# A helical minibinder against an HxlR-type helix-turn-helix protein

The starting design was a 94-residue minibinder that lay with its third and fourth helices against the target, an HTH hxlR-type domain-containing protein.

Target sequence: MSTEPSPIYRADCPSRTILDQIADKWSMLILMVLDEPHRFNAIKRRLDGITQRVLTQTLRKLERNGMVTRTVIDGKILGVEYALTPLGQSLKAPFNALYDWTVENMEMILAYQSDYDSNDKSVIK

Starting binder sequence: HIDEEEARRLLREAERYVERLRAAPPDSPEFRRLRRRLYRIFFALADYLERRGDEAAEEVSNSYMSAVMSEDDPELALRFMEQALRMLEERLGQ

Predicted starting complex, target first:
């Protein structure tokens, strides 16, 4: 029927490079946390288990990719607030859809995992 | 874990690092090296305050982490490091 070849997801494809930069667990969760502007430690507190180093690296990455912006607040205490750019905001819907999918399908996935583990010939107890 | 005597010693060391940072060229390897050493001191001092239940620990951490996040603007980063130092001086001075 169709004579067009199936798409090839080449390693040097720009979309794969972008996915590497933004489609990780911490990036997704940071975008969900930034429903309003937050300071560094407020973000860290909302992401149980994230380290200061990982949060720093992820925020830099998100800023480099245009998802997050920093605003300097020069008041009594000099501070920085992190917020989503319009581009970052547009990414929340796809990430929320993925997160919702994991919640909705969690029991089914866990059942598949349990069944696989029961049939794994390499498992030794 | 550091005690109060070591915390005060680290505070004086941080003061010296900030003075050296003010004098160093902002784009220099020396500036970057001094900054990294100062961040380790700030981390230790913020941890000391946190273990004592001092709410200033969070503000110190926010300030020096803002310096970390502002490395593309060395003058702004220095302002955040100076602020972190002032907060620590208020809590550990004397």
């Amino acid at each position: 029927m169709s004579t067009e070849p199936s798409p090839i997801y080449r390693a040097d494809c720009p979309s794969r490079t972008i996915l590497d930069q933004i489609a990780d667990k911490w990036s997704m969760l940071i975008l969900m946390v930034l429903d309003e502007p937050h300071r560094f430690n407020a973000i860290k507190r909302r992401l149980d288990g994230i380290t200061q180093r990982v949060l720093t690296q992820t925020l830099r990455k998100l800023e480099r990719n245009g998802m997050v912006t920093r605003t300097v607040i020069d008041g009594k205490i000099l501070g920085v607030e992190y917020a989503l750019t319009p581009l970052g905001q547009s990414l929340k819907a796809p990430f929320n859809a993925l997160y919702d999918w994991t919640v909705e399908n969690m029991e089914m996935i866990l059942a598949y995992q349990s069944d696989y583990d029961s049939n794994d010939k390499s498992v030794i107890k | 874990h550091i005690d109060e005597e070591e915390a005060r010693r680290l505070l004086r060391e941080a003061e010296r690092y900030v003075e050296r940072l003010r004098a160093a060229p902002p784009d220099s390897p020396e500036f970057r090296r001094l900054r990294r050493r100062l961040y380790r001191i700030f981390f230790a001092l913020a941890d000391y305050l946190e273990r004592r239940g001092d709410e200033a620990a969070e503000e110190v951490s926010n300030s020096y982490m803002s310096a970390v996040m502002s490395e593309d603007d060395p003058e702004l980063a220095l302002r955040f490091m100076e602020q972190a130092l002032r907060m620590l001086e208020e809590r550990l001075g004397q």

Helix 3 supplied most of the interface. At one end, its Glu58 and Glu59 paired with target Arg45 and Arg39. Further along, its Met65 rested on target Phe40 and Gln52, and its Met69 on target Thr56, Leu59, Arg60 and Tyr82. Acidic residues in the following loop met target Arg60 and Arg70, and helix 4 covered the target stretch from Ile77 to Val80.

All structures and binding outcomes here came from prediction, with nothing measured. Each candidate was built on, and compared with, the best design up to that point, called the parent sequence.

## Helix 3 beside target Asn41 and Arg45

The first candidate was E58D. Binder Glu58 had formed a salt bridge with target Arg45 and leaned on target Asn41, hydrogen bonding to it through the binder backbone. What E58D did, basically, was boost predicted binding, and it became part of the parent sequence. Asp58 kept the salt bridge and also hydrogen bonded to Asn41. Aspartate is one methylene shorter, so it probably held its charge near these partners with less flexibility to give up.

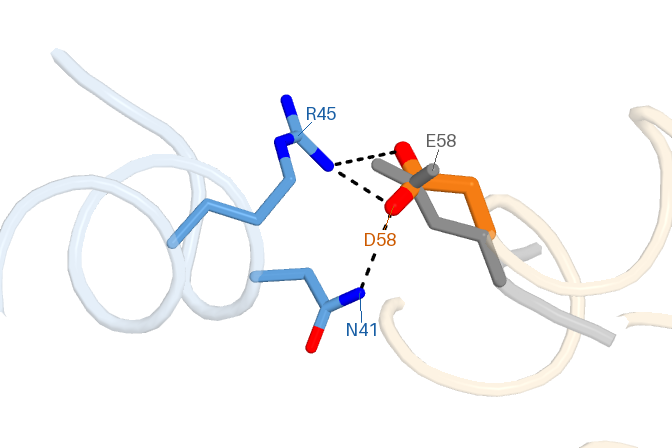
E58D beside target Asn41 and Arg45, with the old side chain in gray, the new one in orange and target residues in blue. These views use one predicted model apiece and draw its polar contacts as dashes; a bond that most other predictions lack is treated as absent in the text.

Next came N62T/F80I. Binder Asn62 had touched target Arg39 and Asn41, bonding to the latter's backbone, while binder Phe80 covered target Leu78, Gly79 and Val80. Binding-wise, the variant was essentially unchanged in the prediction, and the parent stayed. Thr62 still met Arg39 and bonded to Asn41, whereas Ile80 reached only Leu78. Hydrogen bonds appeared from binder Ser61 and Ser66 as polar contacts from binder Glu59 and Ser70 disappeared, so gains and losses may have cancelled.

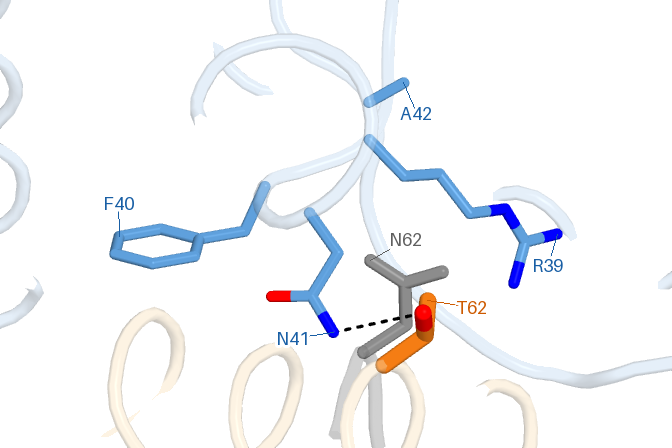
N62T with target Arg39, Phe40, Asn41 and Ala42.

D58W/S61H replaced the binder aspartate that engaged target Asn41 and Arg45, along with a serine that only grazed Asn41. Carrying this pair, the binder was predicted to attach less firmly, and the candidate was dropped. Trp58 lay across target Asn41, Ala42 and Arg45 but could form no salt bridge. His61 touched target Phe40 and bonded to Asn41 and Gln52, while binder Tyr64 lost its own bond to Gln52. The missing charge was a plausible cause, though the mutations were not separated.

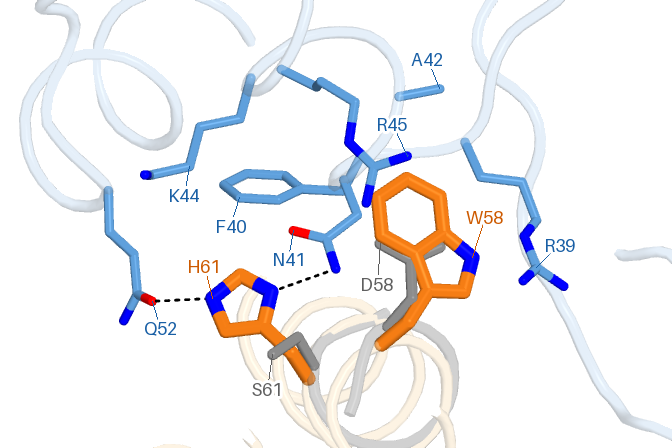
D58W/S61H among target residues including Phe40, Asn41, Arg45 and Gln52.

E59Q/S61E changed binder Glu59, the salt-bridge partner of target Arg39, and again the lightly engaged Ser61. The modelled variant was about as able to bind as the parent, which was retained. Gln59 had no lasting contact, and binder Asn62 also came away from Arg39. Glu61, however, bonded to target Asn41 and Gln52 and paired with target Lys44. Trading one ion pair for another seemed to bring little net benefit.

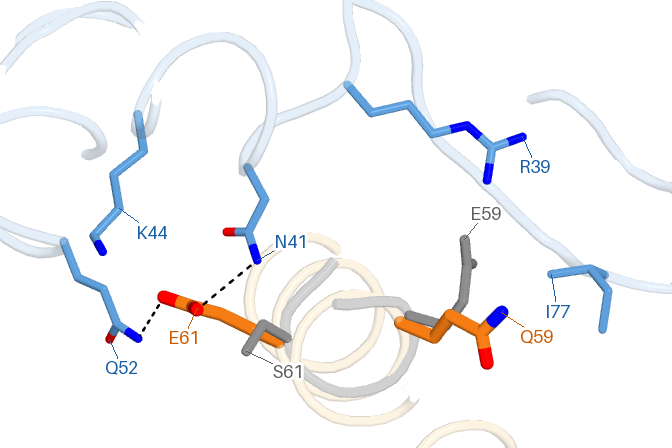
E59Q/S61E with target Arg39, Asn41, Lys44, Gln52 and Ile77.

## The target's Ile77 loop and the surface around Gln52

Q83F altered a helix 4 glutamine that lay against target Ile77 and Leu78 and hydrogen bonded to the Leu78 backbone. With Q83F on the binder, computed binding went sharply down against the parent, and the mutation was discarded. Phe83 still touched both residues, but the hydrogen bond was gone and binder Met87 lost contact with Ile77. Although its side chains are greasy, this target loop apparently needed a polar partner for its main chain. The ring's bulk may also have disturbed the neighbouring packing.

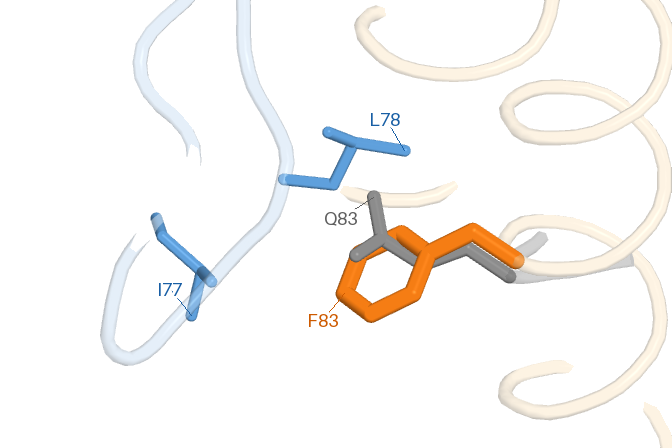
Q83F against target Ile77 and Leu78.

F43Q/M65Q/S70R/Q83V spanned three binder helices. Phe43 had brushed target Gln52, Met65 had rested on target Phe40 and Gln52, Ser70 had bonded to target Arg70, and Gln83 had held the target's Ile77 loop. Relative to the parent sequence, these mutations made a far poorer predicted binder, and none was kept. The complex could not be placed reliably, so there were no new contacts to read. Losing Gln83 was one suspect, and setting an arginine opposite target Arg70 was another.

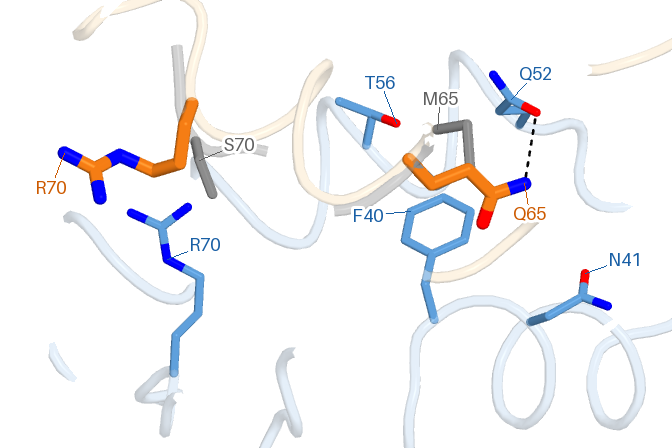
M65Q and S70R with target Phe40, Asn41, Gln52, Thr56 and Arg70.

Y64R exchanged the binder tyrosine that hydrogen bonded to target Gln52. What it did was leave predicted binding much as it was, so the parent did not change. Arg64 bonded to the same glutamine, and binder Ser61 picked up a bond to target Asn41. The aromatic ring therefore looked dispensable when another long hydrogen-bond donor took its place.

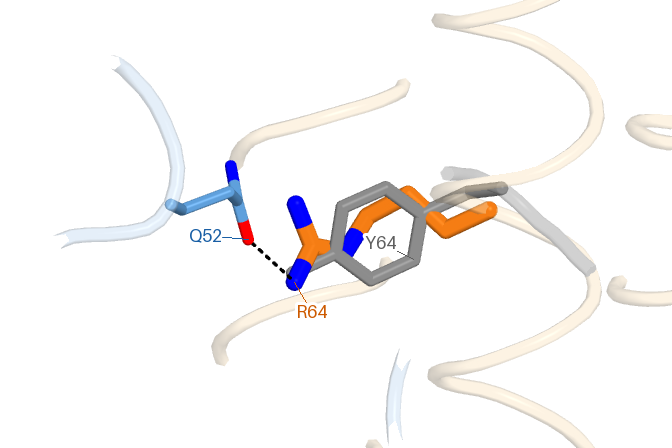
Y64R beside target Gln52.

That mutation returned in E50D/S61V/Y64R/M65H. In the parent, Glu50 had no persistent target contact, Ser61 skimmed target Asn41, Tyr64 bonded to target Gln52, and Met65 lay on target Phe40 and Gln52. In terms of binding, the variant was predicted to be improved, and all four mutations were carried forward.

From helix 2, Asp50 formed a salt bridge with target Arg45. Val61 settled on target Phe40 and Asn41, and Arg64 maintained the bond to Gln52. His65 fitted against target Phe40, Thr56 and Tyr82 and hydrogen bonded to the latter two, while binder Met69 withdrew from target Thr56, Leu59 and Tyr82. An imidazole plausibly suited this mix of aromatic rings and hydroxyls, but the added ion pair and valine packing could equally have contributed. Only Y64R had been tried alone, with little effect.

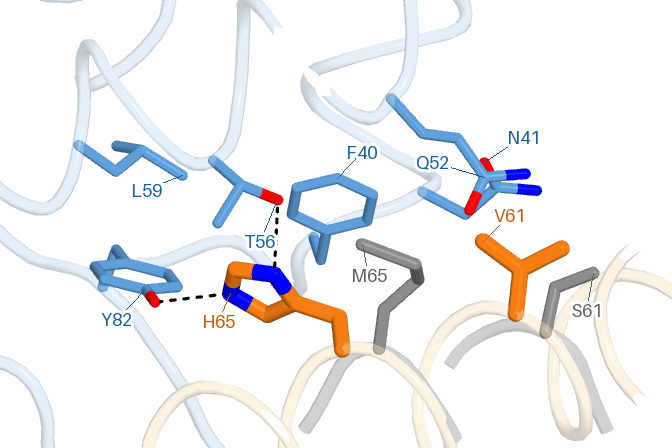
M65H and S61V with target Phe40, Asn41, Gln52, Thr56, Leu59 and Tyr82.

## The target's strands and the adjoining helix

S70N lengthened a binder serine that by now made only glancing contact with target Arg70. Carrying S70N, the binder was expected to attach with about equal firmness, and the serine stayed. Asn70 hydrogen bonded to that arginine, and binder Leu76 gained contact with target Val72 and Leu78. The contacts did not explain why these additions brought no clear advantage.

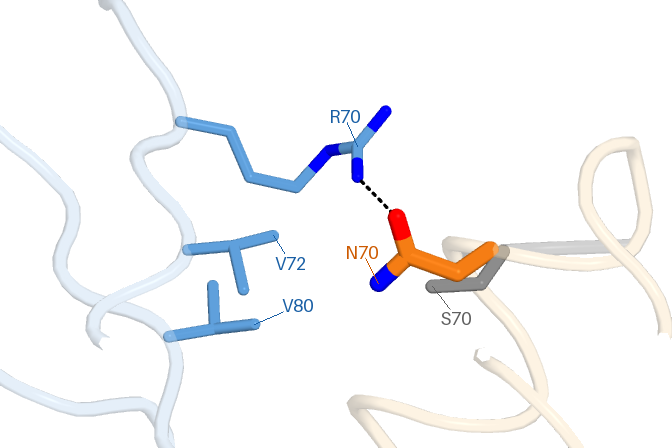
S70N near target Arg70, Val72 and Val80.

In E59D/F80Y, the binder residues replaced were Glu59, paired with target Arg39, and Phe80, spread over target Leu78, Gly79 and Val80. The prediction left this variant better able to bind, and it became the parent sequence. Asp59 touched target Ile77 in place of making the salt bridge, and Tyr80 rested on Leu78 and Gly79. Binder Ser66 gained a bond to the target Val80 backbone and binder Gln83 gained packing on Ile77, while binder Arg79 lost its hold on target Asp74 and Leu78. The binder may have seated better around this loop, but neither mutation could be credited separately.

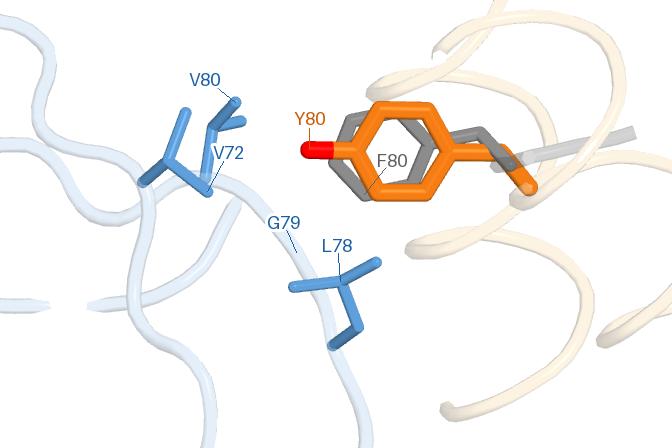
F80Y with target Val72, Leu78, Gly79 and Val80.

H65F/V68Y replaced the binder histidine bonded to target Thr56 and Tyr82, and a valine that scarcely reached target Thr56 and Arg60. With these on the binder, modelled binding fell far below the parent's, and the pair was rejected. Phe65 contacted the same residues as the histidine, without the hydrogen bonds. Tyr68 lay on Thr56 and Arg60 and bonded to the arginine, while binder Ser66 lost its packing on target Val80. The result suggested that the histidine's polar atoms mattered, although crowding by the new tyrosine could not be excluded.

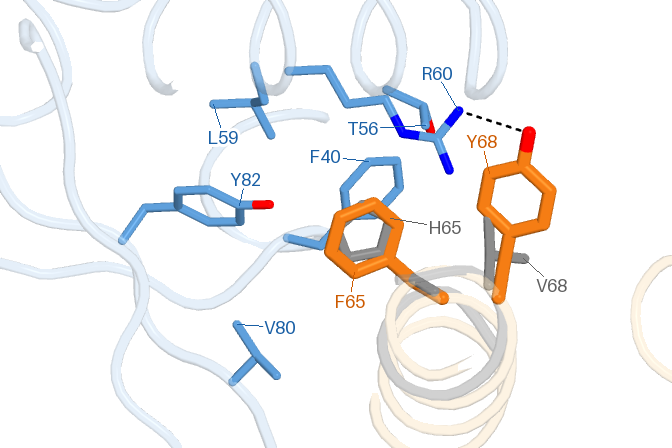
H65F/V68Y with target Phe40, Thr56, Leu59, Arg60, Val80 and Tyr82.

F43T/R79I changed binder Phe43, now resting on target Gln52, and binder Arg79, which just skirted target Leu78. Relative to the parent sequence, the result was a roughly equivalent predicted binder, and it was not adopted. Thr43 made only faint contact with Gln52, and Ile79 remained marginal at Leu78. Both positions probably contributed little in this background.

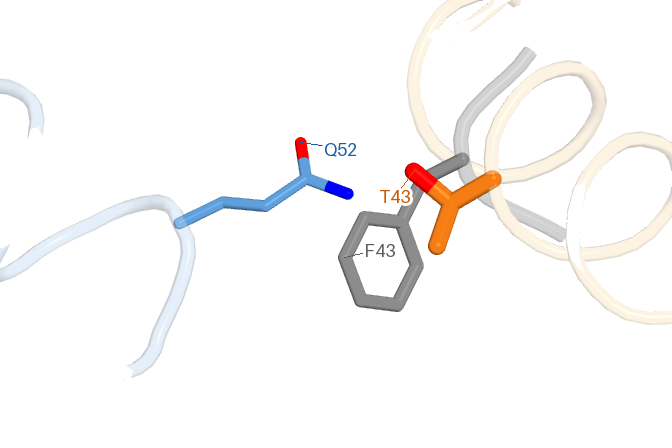
F43T beside target Gln52.

## Along the binding face of helix 3

S66G removed the side chain of binder Ser66, which had touched target Val80 and bonded to its backbone. In effect, it left computed binding where it was, and the parent was kept. Gly66 hardly met Val80, and binder Asp59 and Asn62 lost their packing on target Ile77 and Arg39, respectively. Binder Arg79, however, recovered its contacts with target Asp74 and Leu78. Either the serine's bond was worth little or this rearrangement made up for it.

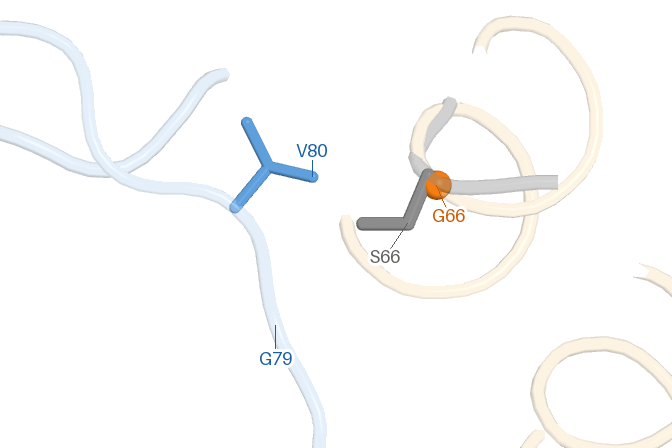
S66G opposite target Gly79 and Val80.

D58L/S66E mutated that same serine beside target Val80, together with the binder aspartate that held target Asn41 and Arg45. Binding-wise, the variant was predicted to be severely impaired, and it was set aside. No dependable bound arrangement emerged. Leucine could not have supplied the salt bridge, and glutamate may have been too large for a site that accepted serine and glycine, so either change could have been responsible.

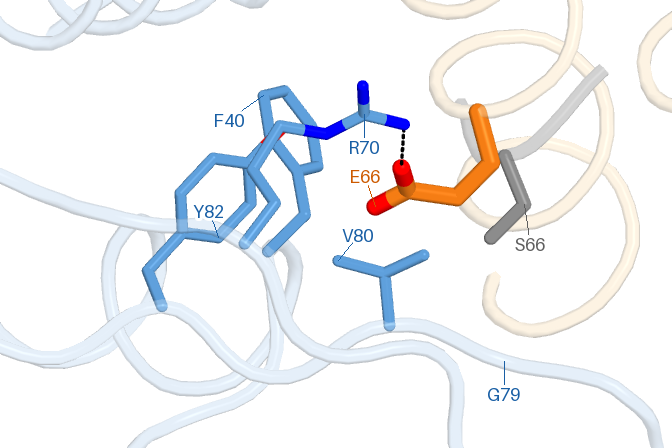
S66E with target Phe40, Arg70, Gly79, Val80 and Tyr82.

M69W/R79M replaced binder Met69, which lay along target Arg60 and Arg70, and binder Arg79 at the edge of target Leu78. Carrying both, the binder was expected to attach much less firmly, and the parent stood. Trp69 touched both arginines as well as target Glu63, and Met79 settled on Leu78, but binder Ser66 lost both its bond and its packing with target Val80. Since R79I and S66G had been tolerated, the likelier explanation was that the bulky indole disturbed the seating of helix 3, though M69W was never tried alone.

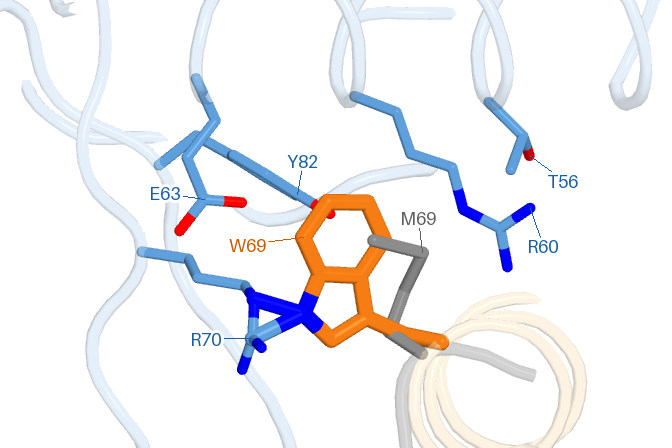
M69W among target Thr56, Arg60, Glu63, Arg70 and Tyr82.

F43S/D58Y/V61S/Q83L changed binder Phe43 on target Gln52, Asp58 on target Asn41 and Arg45, Val61 on target Phe40 and Asn41, and Gln83 on target Ile77 and Leu78. The variant was predicted to be far less able to bind, and it was not taken forward. Its position on the target was too uncertain to assign contacts. The loss agreed with earlier candidates that put hydrophobic residues at binder positions 58 or 83, but could not be traced to any one mutation.

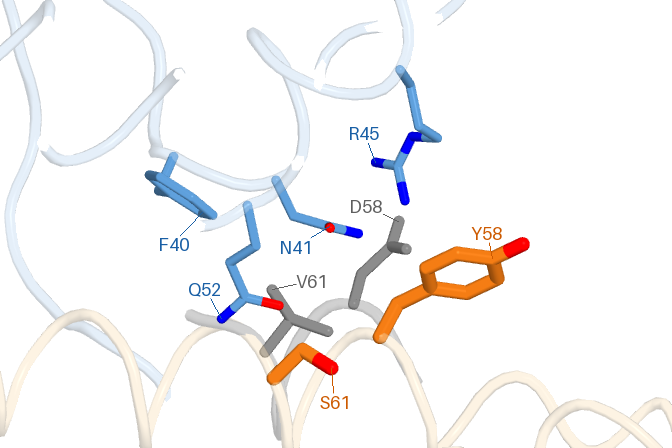
D58Y and V61S with target Phe40, Asn41, Arg45 and Gln52.

## The interface as a whole

The best design was the parent sequence established by E59D/F80Y, which differed from the start by E50D/E58D/E59D/S61V/Y64R/M65H/F80Y. It was predicted to bind far better than the starting design, with a confidently modelled interface.

Final binder sequence: HIDEEEARRLLREAERYVERLRAAPPDSPEFRRLRRRLYRIFFALADYLDRRGDEAADDVVNSRHSAVMSEDDPELALRYMEQALRMLEERLGQ

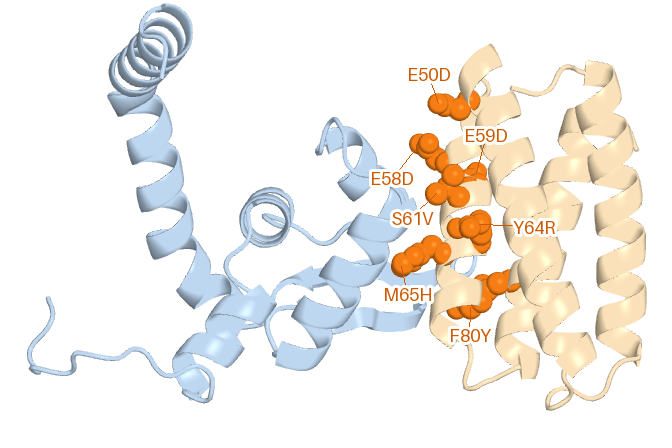
The whole final complex, with the target in pale blue, the binder in pale orange and side chains that differ from the start as orange spheres.

The predictions favored well-placed polar groups within a closely packed interface. The clearest evidence, from single mutations, supported aspartate at binder position 58, facing target Asn41 and Arg45, and glutamine at binder position 83, bonding to the target Leu78 backbone. Combined mutations supported histidine at binder 65 against target Phe40, Thr56 and Tyr82, along with a compact valine at 61, another aspartate at 50 near target Arg45, and the Asp59 and Tyr80 pair around the target's Ile77 loop. They also pointed to keeping a flexible methionine at binder 69 and a small residue at 66. Binder position 64 accepted tyrosine or arginine, 70 accepted serine or asparagine, and 43 and 79 showed some latitude.

The predictions disfavored candidates that put hydrophobic side chains in place of the binder's Asp58, His65 or Gln83, or larger ones at 66, 68 or 69, although most of those changes came in combination. Additional contact was not enough: large aromatic residues often touched more of the target in candidates whose predicted binding was weaker.